# Side-chain swaps in an antibody Fv modelled against a Myxococcales acyl-CoA thioesterase

The target is an acyl-CoA thioesterase from Myxococcales, possibly a single domain of it: MSTEHPFHIEIPVAWGDMDAFGHVNNTIYLRWFESARIAFFGAVQIPHRDVAQTEAPILARTSCTFELPLTYPDTVRVQCTIGRVGTKSFTMLYEVHSERHGRRAAQGDGVIVWYDYASACTMPLPEPLRQRLAEHEVE

The starting Fv, with heavy chain (HC) and light chain (LC) each numbered sequentially: VH: EVQLVESGGGLVQPGGSLRLSCAASGFTYNAPRVNWVRQAPGKGLEWVGFILYGDPEDTTEYSTSVKGRFTISRDNSKNTLYLQMNSLRAEDTAVYYCARFNFSFGLKFWGQGTLVTVSS VL: DIQMTQSPSSLSASVGDRVTITCRASSSEGEMHWYQQKPGKAPKLLIYDDSKLQSGVPSRFSGSGSGTDYTLTISSLQPEDFATYYCQQNEPDSITFGQGTKLEIK

Every structure and outcome here is a computed prediction, and none rests on a binding measurement.

## LC G30H

LC G30H, in CDR-L1, is predicted to bind more weakly than the starting design, our first reference. LC Gly30 only grazes target Arg103, and with histidine there the complex cannot be modelled reliably. The ring may crowd the arginine, or the loop may need glycine's flexibility. Gly30 stays.

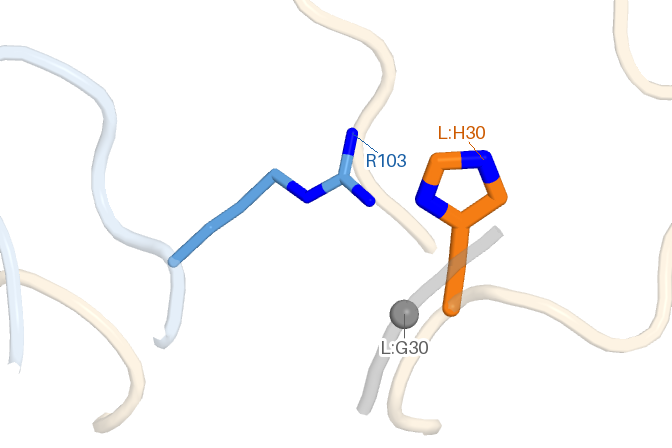
LC G30H laid onto the earlier design's pose near target Arg103, with the old side chain gray, the new one orange and target residues blue. Throughout, dashed lines are the polar contacts of just the one model drawn; the discussion ignores those that don't recur across predictions.

## LC S55K

With LC S55K, in CDR-L2, predicted binding is essentially unchanged. The backbone of LC Ser55 hydrogen-bonds to target Glu4, whereas the lysine rests against that glutamate without forming a salt bridge. One modest contact seems to replace another, and the swap is not kept.

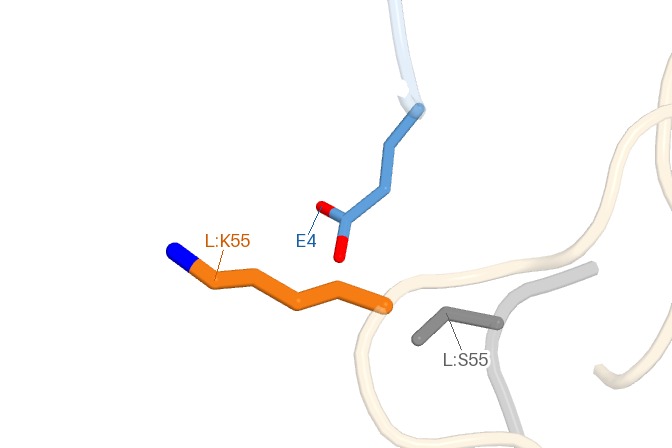
LC S55K beside target Glu4.

## LC P92G/D93E

The CDR-L3 pair LC P92G/D93E is predicted to bind more tightly. LC Pro92 brushes target His101 and Arg103, and the glycine brushes only His101. LC Asp93 has no lasting partner, but Glu93, one methylene longer, forms a salt bridge with target Arg100 and lies against target His101.

Farther off, HC Thr28 gains a hydrogen bond to target Glu10, and HC Tyr29 now contacts target Thr75 and hydrogen-bonds to target Glu99. LC Glu29 loses its salt bridge to target Arg103. The glutamate's extra reach is an attractive explanation, but neither swap is tested alone. Both pass into the new reference.

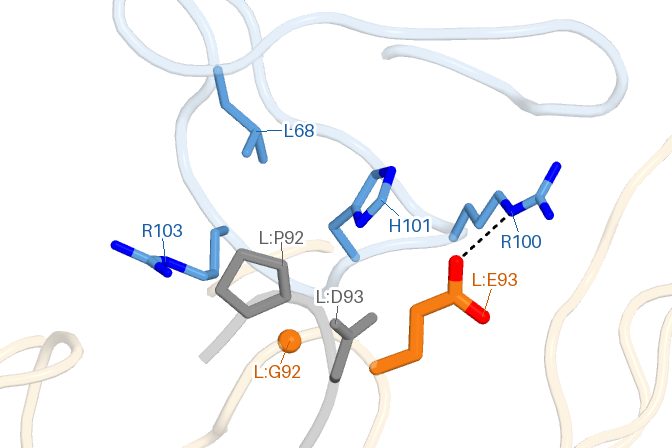
LC P92G/D93E with target Leu68, Arg100, His101 and Arg103.

## HC F101R

HC F101R scores far below the reference. HC Phe101, in CDR-H3, lies against target Gly102, and the arginine variant yields no dependable binding mode. A glycine leaves its backbone exposed for a flat ring to cover, a job that a flexible, charged side chain probably does poorly. The phenylalanine is retained.

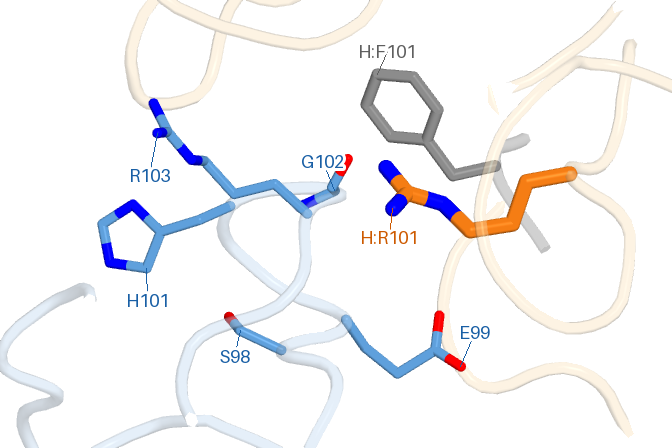
HC F101R with target Ser98, Glu99, His101, Gly102 and Arg103.

## HC D55I

Swapping in HC D55I leaves the variant about level with the reference. This CDR-H2 residue hydrogen-bonds to target Tyr72 through its backbone, which isoleucine does just as aspartate does. That probably explains why so different a side chain matters so little. Asp55 remains.

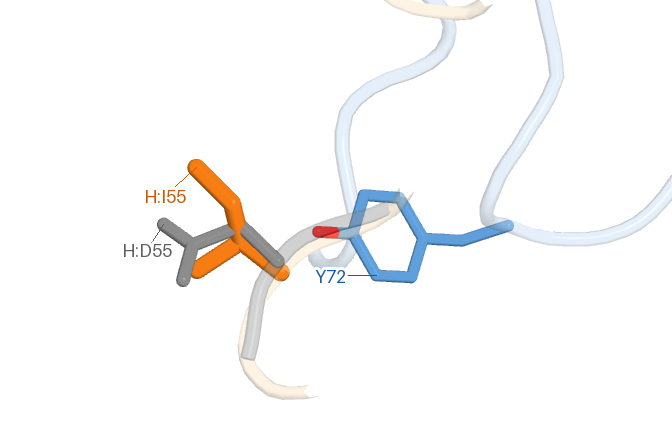
HC D55I next to target Tyr72.

## HC F103K/F105K

For HC F103K/F105K, in CDR-H3, the prediction is much weaker binding. HC Phe103 nestles among target Glu10, Thr75, Val76, Arg77, His97 and Glu99, and its backbone hydrogen-bonds to Glu99. HC Phe105 covers target Arg77 and His97 alongside it.

With the lysines, the Fv has no trustworthy placement. The patch is rich in charges, yet the rings probably suit it by covering the flat groups and aliphatic stems of those side chains. Lysines would lose that fit and bring positive charge near target Arg77. The damage cannot be divided between the swaps, and both are dropped.

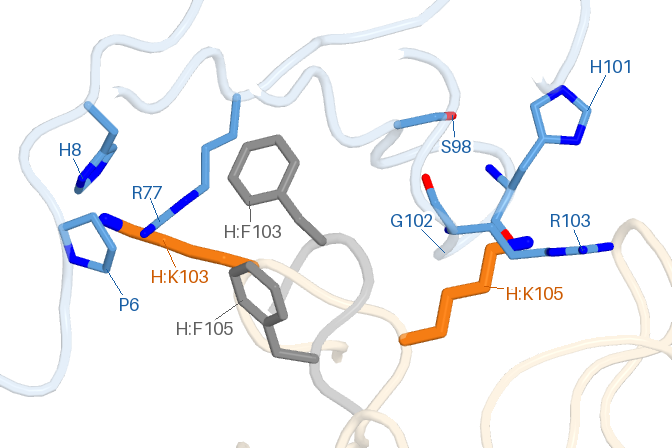
HC F103K/F105K laid onto the earlier design's pose, with target Pro6, His8, Arg77, Ser98, His101, Gly102 and Arg103.

## HC L52Q

HC L52Q falls far below the reference in predicted binding. HC Leu52, in CDR-H2, sits against target Pro73 and Arg100, while the glutamine leaves the docking uncertain. A proline ring and an arginine's stem offer mostly nonpolar surface, where an amide would likely give up water without finding partners. The swap is discarded.

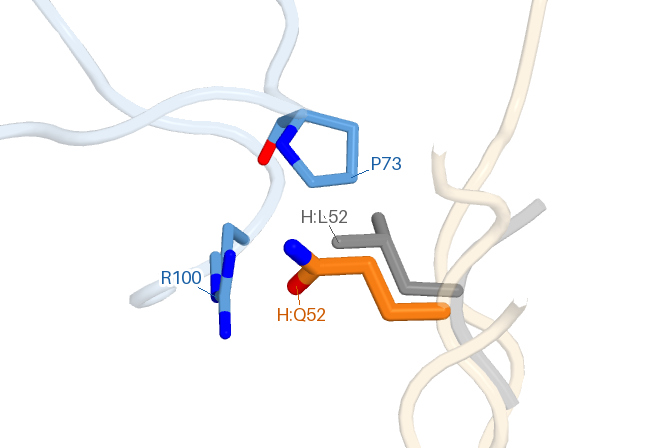
HC L52Q laid onto the earlier design's pose, with target Pro73 and Arg100.

## HC A31P/L52Q

Combining HC A31P/L52Q gives a variant predicted to bind much more weakly. HC Ala31, in CDR-H1, touches target Asp74 and hydrogen-bonds through its backbone to target Thr75, and HC Leu52 supplies the nonpolar contact just described. The variant cannot be placed with confidence.

Proline lacks an amide hydrogen and restricts the backbone, so it could disturb this loop. However, L52Q alone already causes a large loss, which leaves the proline's own effect unknown. Neither swap is kept.

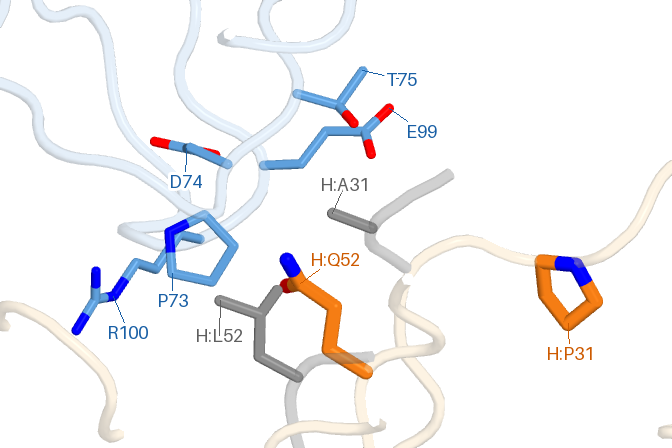
HC A31P/L52Q with target Pro73, Asp74, Thr75, Glu99 and Arg100.

## HC L52I

HC L52I scores above the reference. Isoleucine meets the same target residues as leucine, Pro73 and Arg100, so the contacts alone do not explain the gain. Branching at the beta carbon may improve the fit or steady the strand. Taken with the glutamine result, this suggests a site that wants a nonpolar side chain and is sensitive to its shape. Ile52 joins the reference.

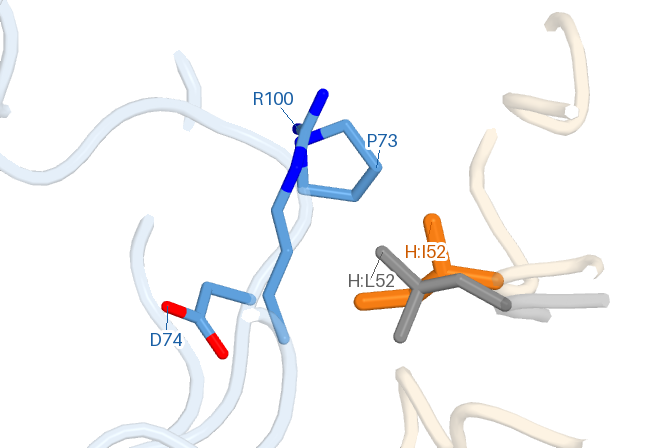
HC L52I with target Pro73, Asp74 and Arg100.

## HC N30F/F103D

Predicted binding is far weaker with HC N30F/F103D. HC Asn30, in CDR-H1, has no persistent contact with the target, whereas HC Phe103 occupies the patch between target Glu10, Arg77, His97 and Glu99. No reliable complex emerges for the variant.

Aspartate would remove the ring and put a negative charge near the target's glutamates, making it the likelier culprit, though a contribution from Phe30 cannot be excluded. The reference stands.

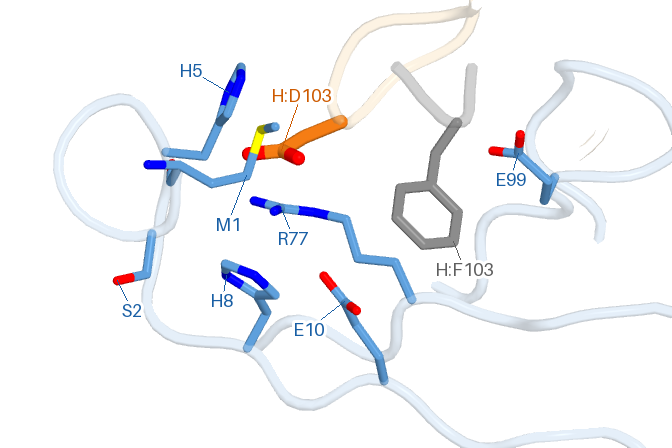
HC F103D laid onto the earlier design's pose, with target Met1, Ser2, His5, His8, Glu10, Arg77 and Glu99.

## HC R33S

The CDR-H1 swap HC R33S scores far below the reference. HC Arg33 lies along target Glu99 and Arg100, hydrogen-bonding to Glu99 through its own backbone and also to the backbone of target Arg100. Serine still hydrogen-bonds to the backbone of both target residues, but the packing disappears.

Nearby, HC Tyr29 loses its hold on target Thr75 and Glu99, and HC Ala31 loses its hydrogen bond to Thr75. The long arginine appears to fill space and brace CDR-H1 in a way that hydrogen bonds alone cannot. It is retained.

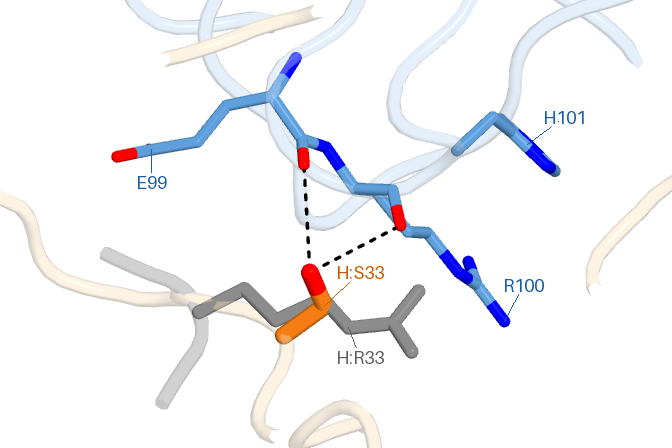
HC R33S with target Glu99, Arg100 and His101.

## LC N90Y

LC N90Y is expected to bind much more weakly. LC Asn90, in CDR-L3, hydrogen-bonds to the backbone of target His101 and Gly102 and rests against target Arg103. With tyrosine, the model finds no convincing arrangement. A small amide suits such a close approach to the main chain, and a phenol ring is probably too bulky to reproduce it. Asn90 stays.

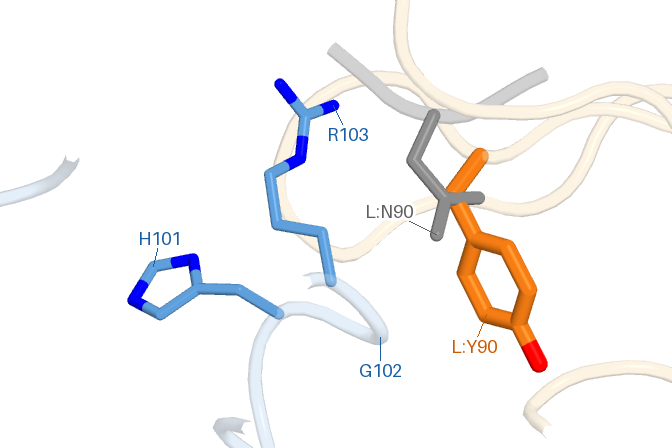
LC N90Y with target His101, Gly102 and Arg103.

## LC G92Q

LC G92Q makes no appreciable difference to predicted binding. Glutamine, like glycine, only skims target His101. The position seems tolerant, and the result suggests that glycine's flexibility is not essential to this loop. The reference keeps Gly92.

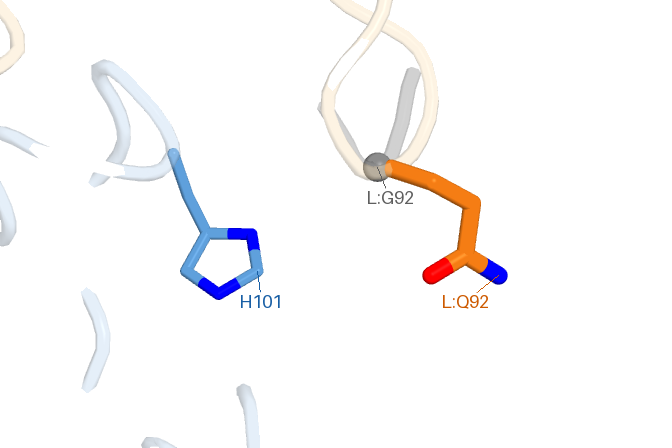
LC G92Q near target His101.

## HC P32R

With HC P32R, the Fv is predicted to bind more tightly. HC Pro32, in CDR-H1, hardly reaches target Glu99. The arginine forms salt bridges with target Glu10 and Glu99 and lies against target Thr75 and Glu99, while neighboring HC Ala31 gains a main-chain to main-chain hydrogen bond with Thr75.

In exchange, HC Thr28 loses its hydrogen bond to target Glu10, and HC Tyr29 comes away from Glu10 and Thr75. A long cation spanning the glutamates seems to outweigh those losses, and removing the proline may also let the backbone settle closer. This variant becomes the reference.

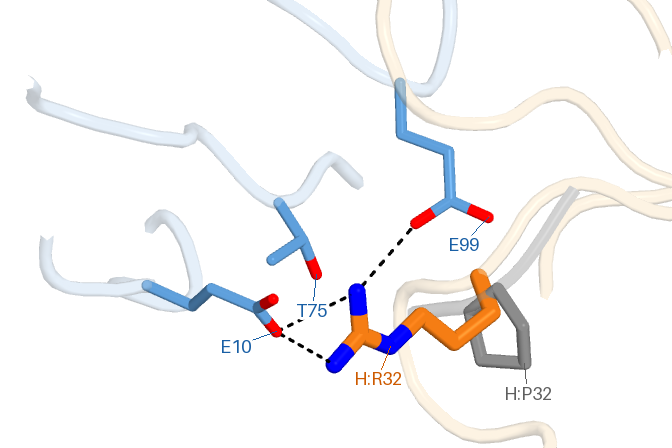
HC P32R with target Glu10, Thr75 and Glu99.

## HC F101R in the Arg32 background

Made in the new reference, HC F101R again scores far below it. In place of the phenylalanine's contact with target Gly102, HC Arg101 forms a salt bridge with target Glu99 but sits close to the like charge of target Arg77, and the Fv shifts.

New contacts appear, including HC Tyr29 with target Glu10 and HC Phe103 with target His5. However, HC Ala31 loses its hydrogen bonds to target Thr75, and HC Arg32 loses its bridge to Glu99. The added salt bridge apparently displaces an existing one, and the swap is rejected.

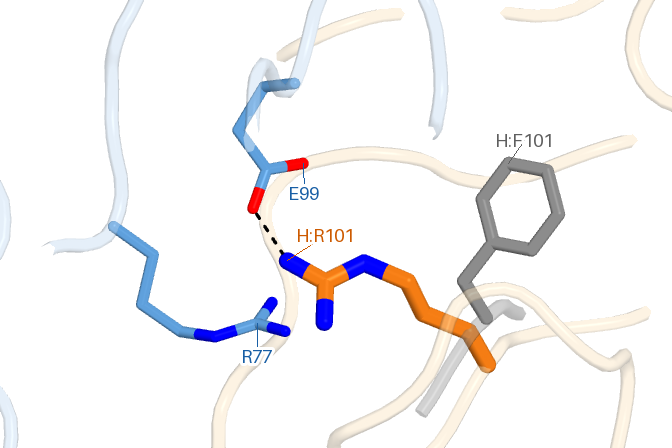
HC F101R with target Arg77 and Glu99, the old binder laid onto the new pose.

## HC F101R/LC E91Y

The pairing HC F101R/LC E91Y is predicted to bind far more weakly. Neither glutamate nor tyrosine at LC 91, in CDR-L3, engages the target steadily. HC Arg101 again trades the Gly102 contact for a bridge to target Glu99, uncomfortably near target Arg77.

The Fv moves, bringing HC Ile52 against target Glu99 but pulling HC Ala31 and Arg32 off target Thr75. This resembles F101R alone, with no sign of rescue by the tyrosine. Neither swap is carried forward.

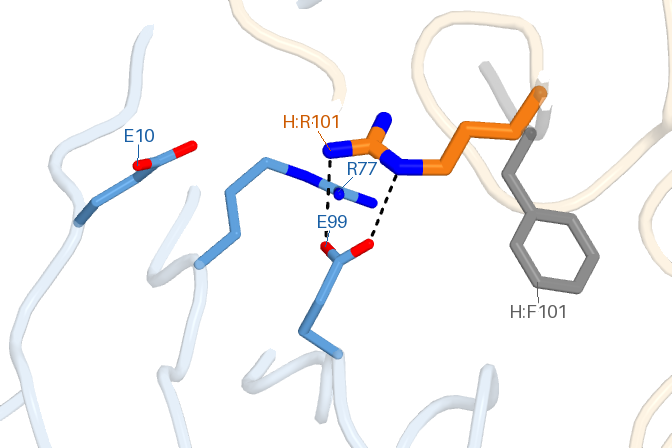
HC F101R with target Glu10, Arg77 and Glu99, the old binder laid onto the new pose.

## HC F101R/N102Y

HC F101R/N102Y scores far below the reference. Here HC Arg101 keeps the phenylalanine's contact with target Gly102 and adds a hydrogen bond to its backbone. HC Asn102 has no stable partner, whereas Tyr102 hydrogen-bonds to target His8, Glu10 and Arg77 and lies against Arg77.

Yet the Fv shifts once more. HC Thr28 and Tyr29 regain contact with target Glu10, while HC Arg32 loses its bridge to Glu10 and HC Ala31 its bonds to target Thr75. Touching Gly102 is evidently not enough, and the phenylalanine may help set the register of the whole interface. The tyrosine's separate effect is unknown, and both swaps are dropped.

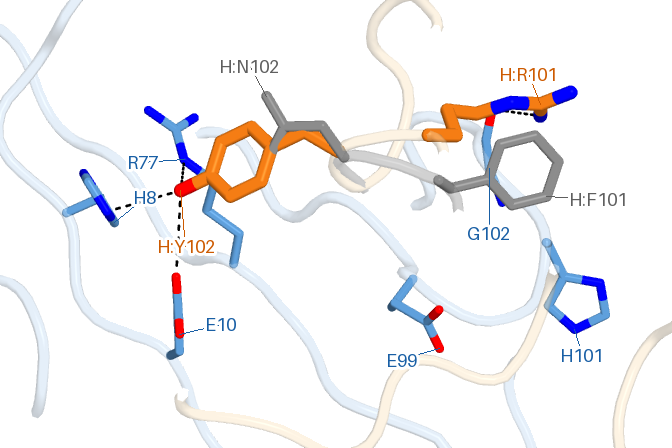
HC F101R/N102Y with target His8, Glu10, Arg77, Glu99, His101 and Gly102.

## The overall best design

The best design carries HC P32R/L52I and LC P92G/D93E. It is predicted to bind far more tightly than the start, with a confidently modelled interface.

Its sequence is: VH: EVQLVESGGGLVQPGGSLRLSCAASGFTYNARRVNWVRQAPGKGLEWVGFIIYGDPEDTTEYSTSVKGRFTISRDNSKNTLYLQMNSLRAEDTAVYYCARFNFSFGLKFWGQGTLVTVSS VL: DIQMTQSPSSLSASVGDRVTITCRASSSEGEMHWYQQKPGKAPKLLIYDDSKLQSGVPSRFSGSGSGTDYTLTISSLQPEDFATYYCQQNEGESITFGQGTKLEIK

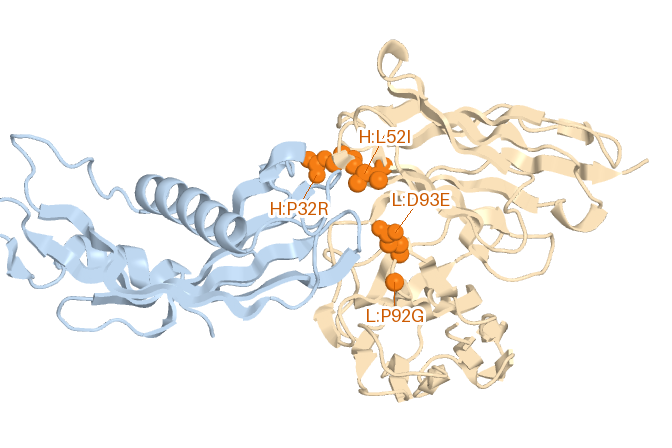
The whole final complex, with the target pale blue, the binder pale orange and the side chains that differ from the start as orange spheres.

## What this target wants from a binder

The predictions favor a binder that grips the target's loop from Glu99 to His101 and covers the adjoining strands. Aromatic rings suit CDR-H3, with HC Phe101 over target Gly102, and HC Phe103 and Phe105 over target Arg77 and His97. Every variant that puts a charge at these positions fares much worse, although only 101 is tested alone. HC 52 does best with a branched nonpolar side chain, isoleucine, against target Pro73 and Arg100.

Charge is favored where a long side chain reaches a partner without moving the Fv. HC Arg32 spans target Glu10 and Glu99, HC Arg100 also pairs with Glu99, and LC Glu93 and Glu31 meet target Arg100 and Arg103 respectively. Main-chain recognition matters too, through the long HC Arg33, the compact amide of LC Asn90, and the backbone of HC Ala31 against target Thr75.

The models argue against added bulk at LC 30 or 90, a polar amide at HC 52, and a short side chain at HC 33. They also disfavor new polar contacts that cost CDR-H1 its hold on target Thr75. HC 55, LC 55 and LC 92 tolerate the single swaps tried, but show no predicted gain from them.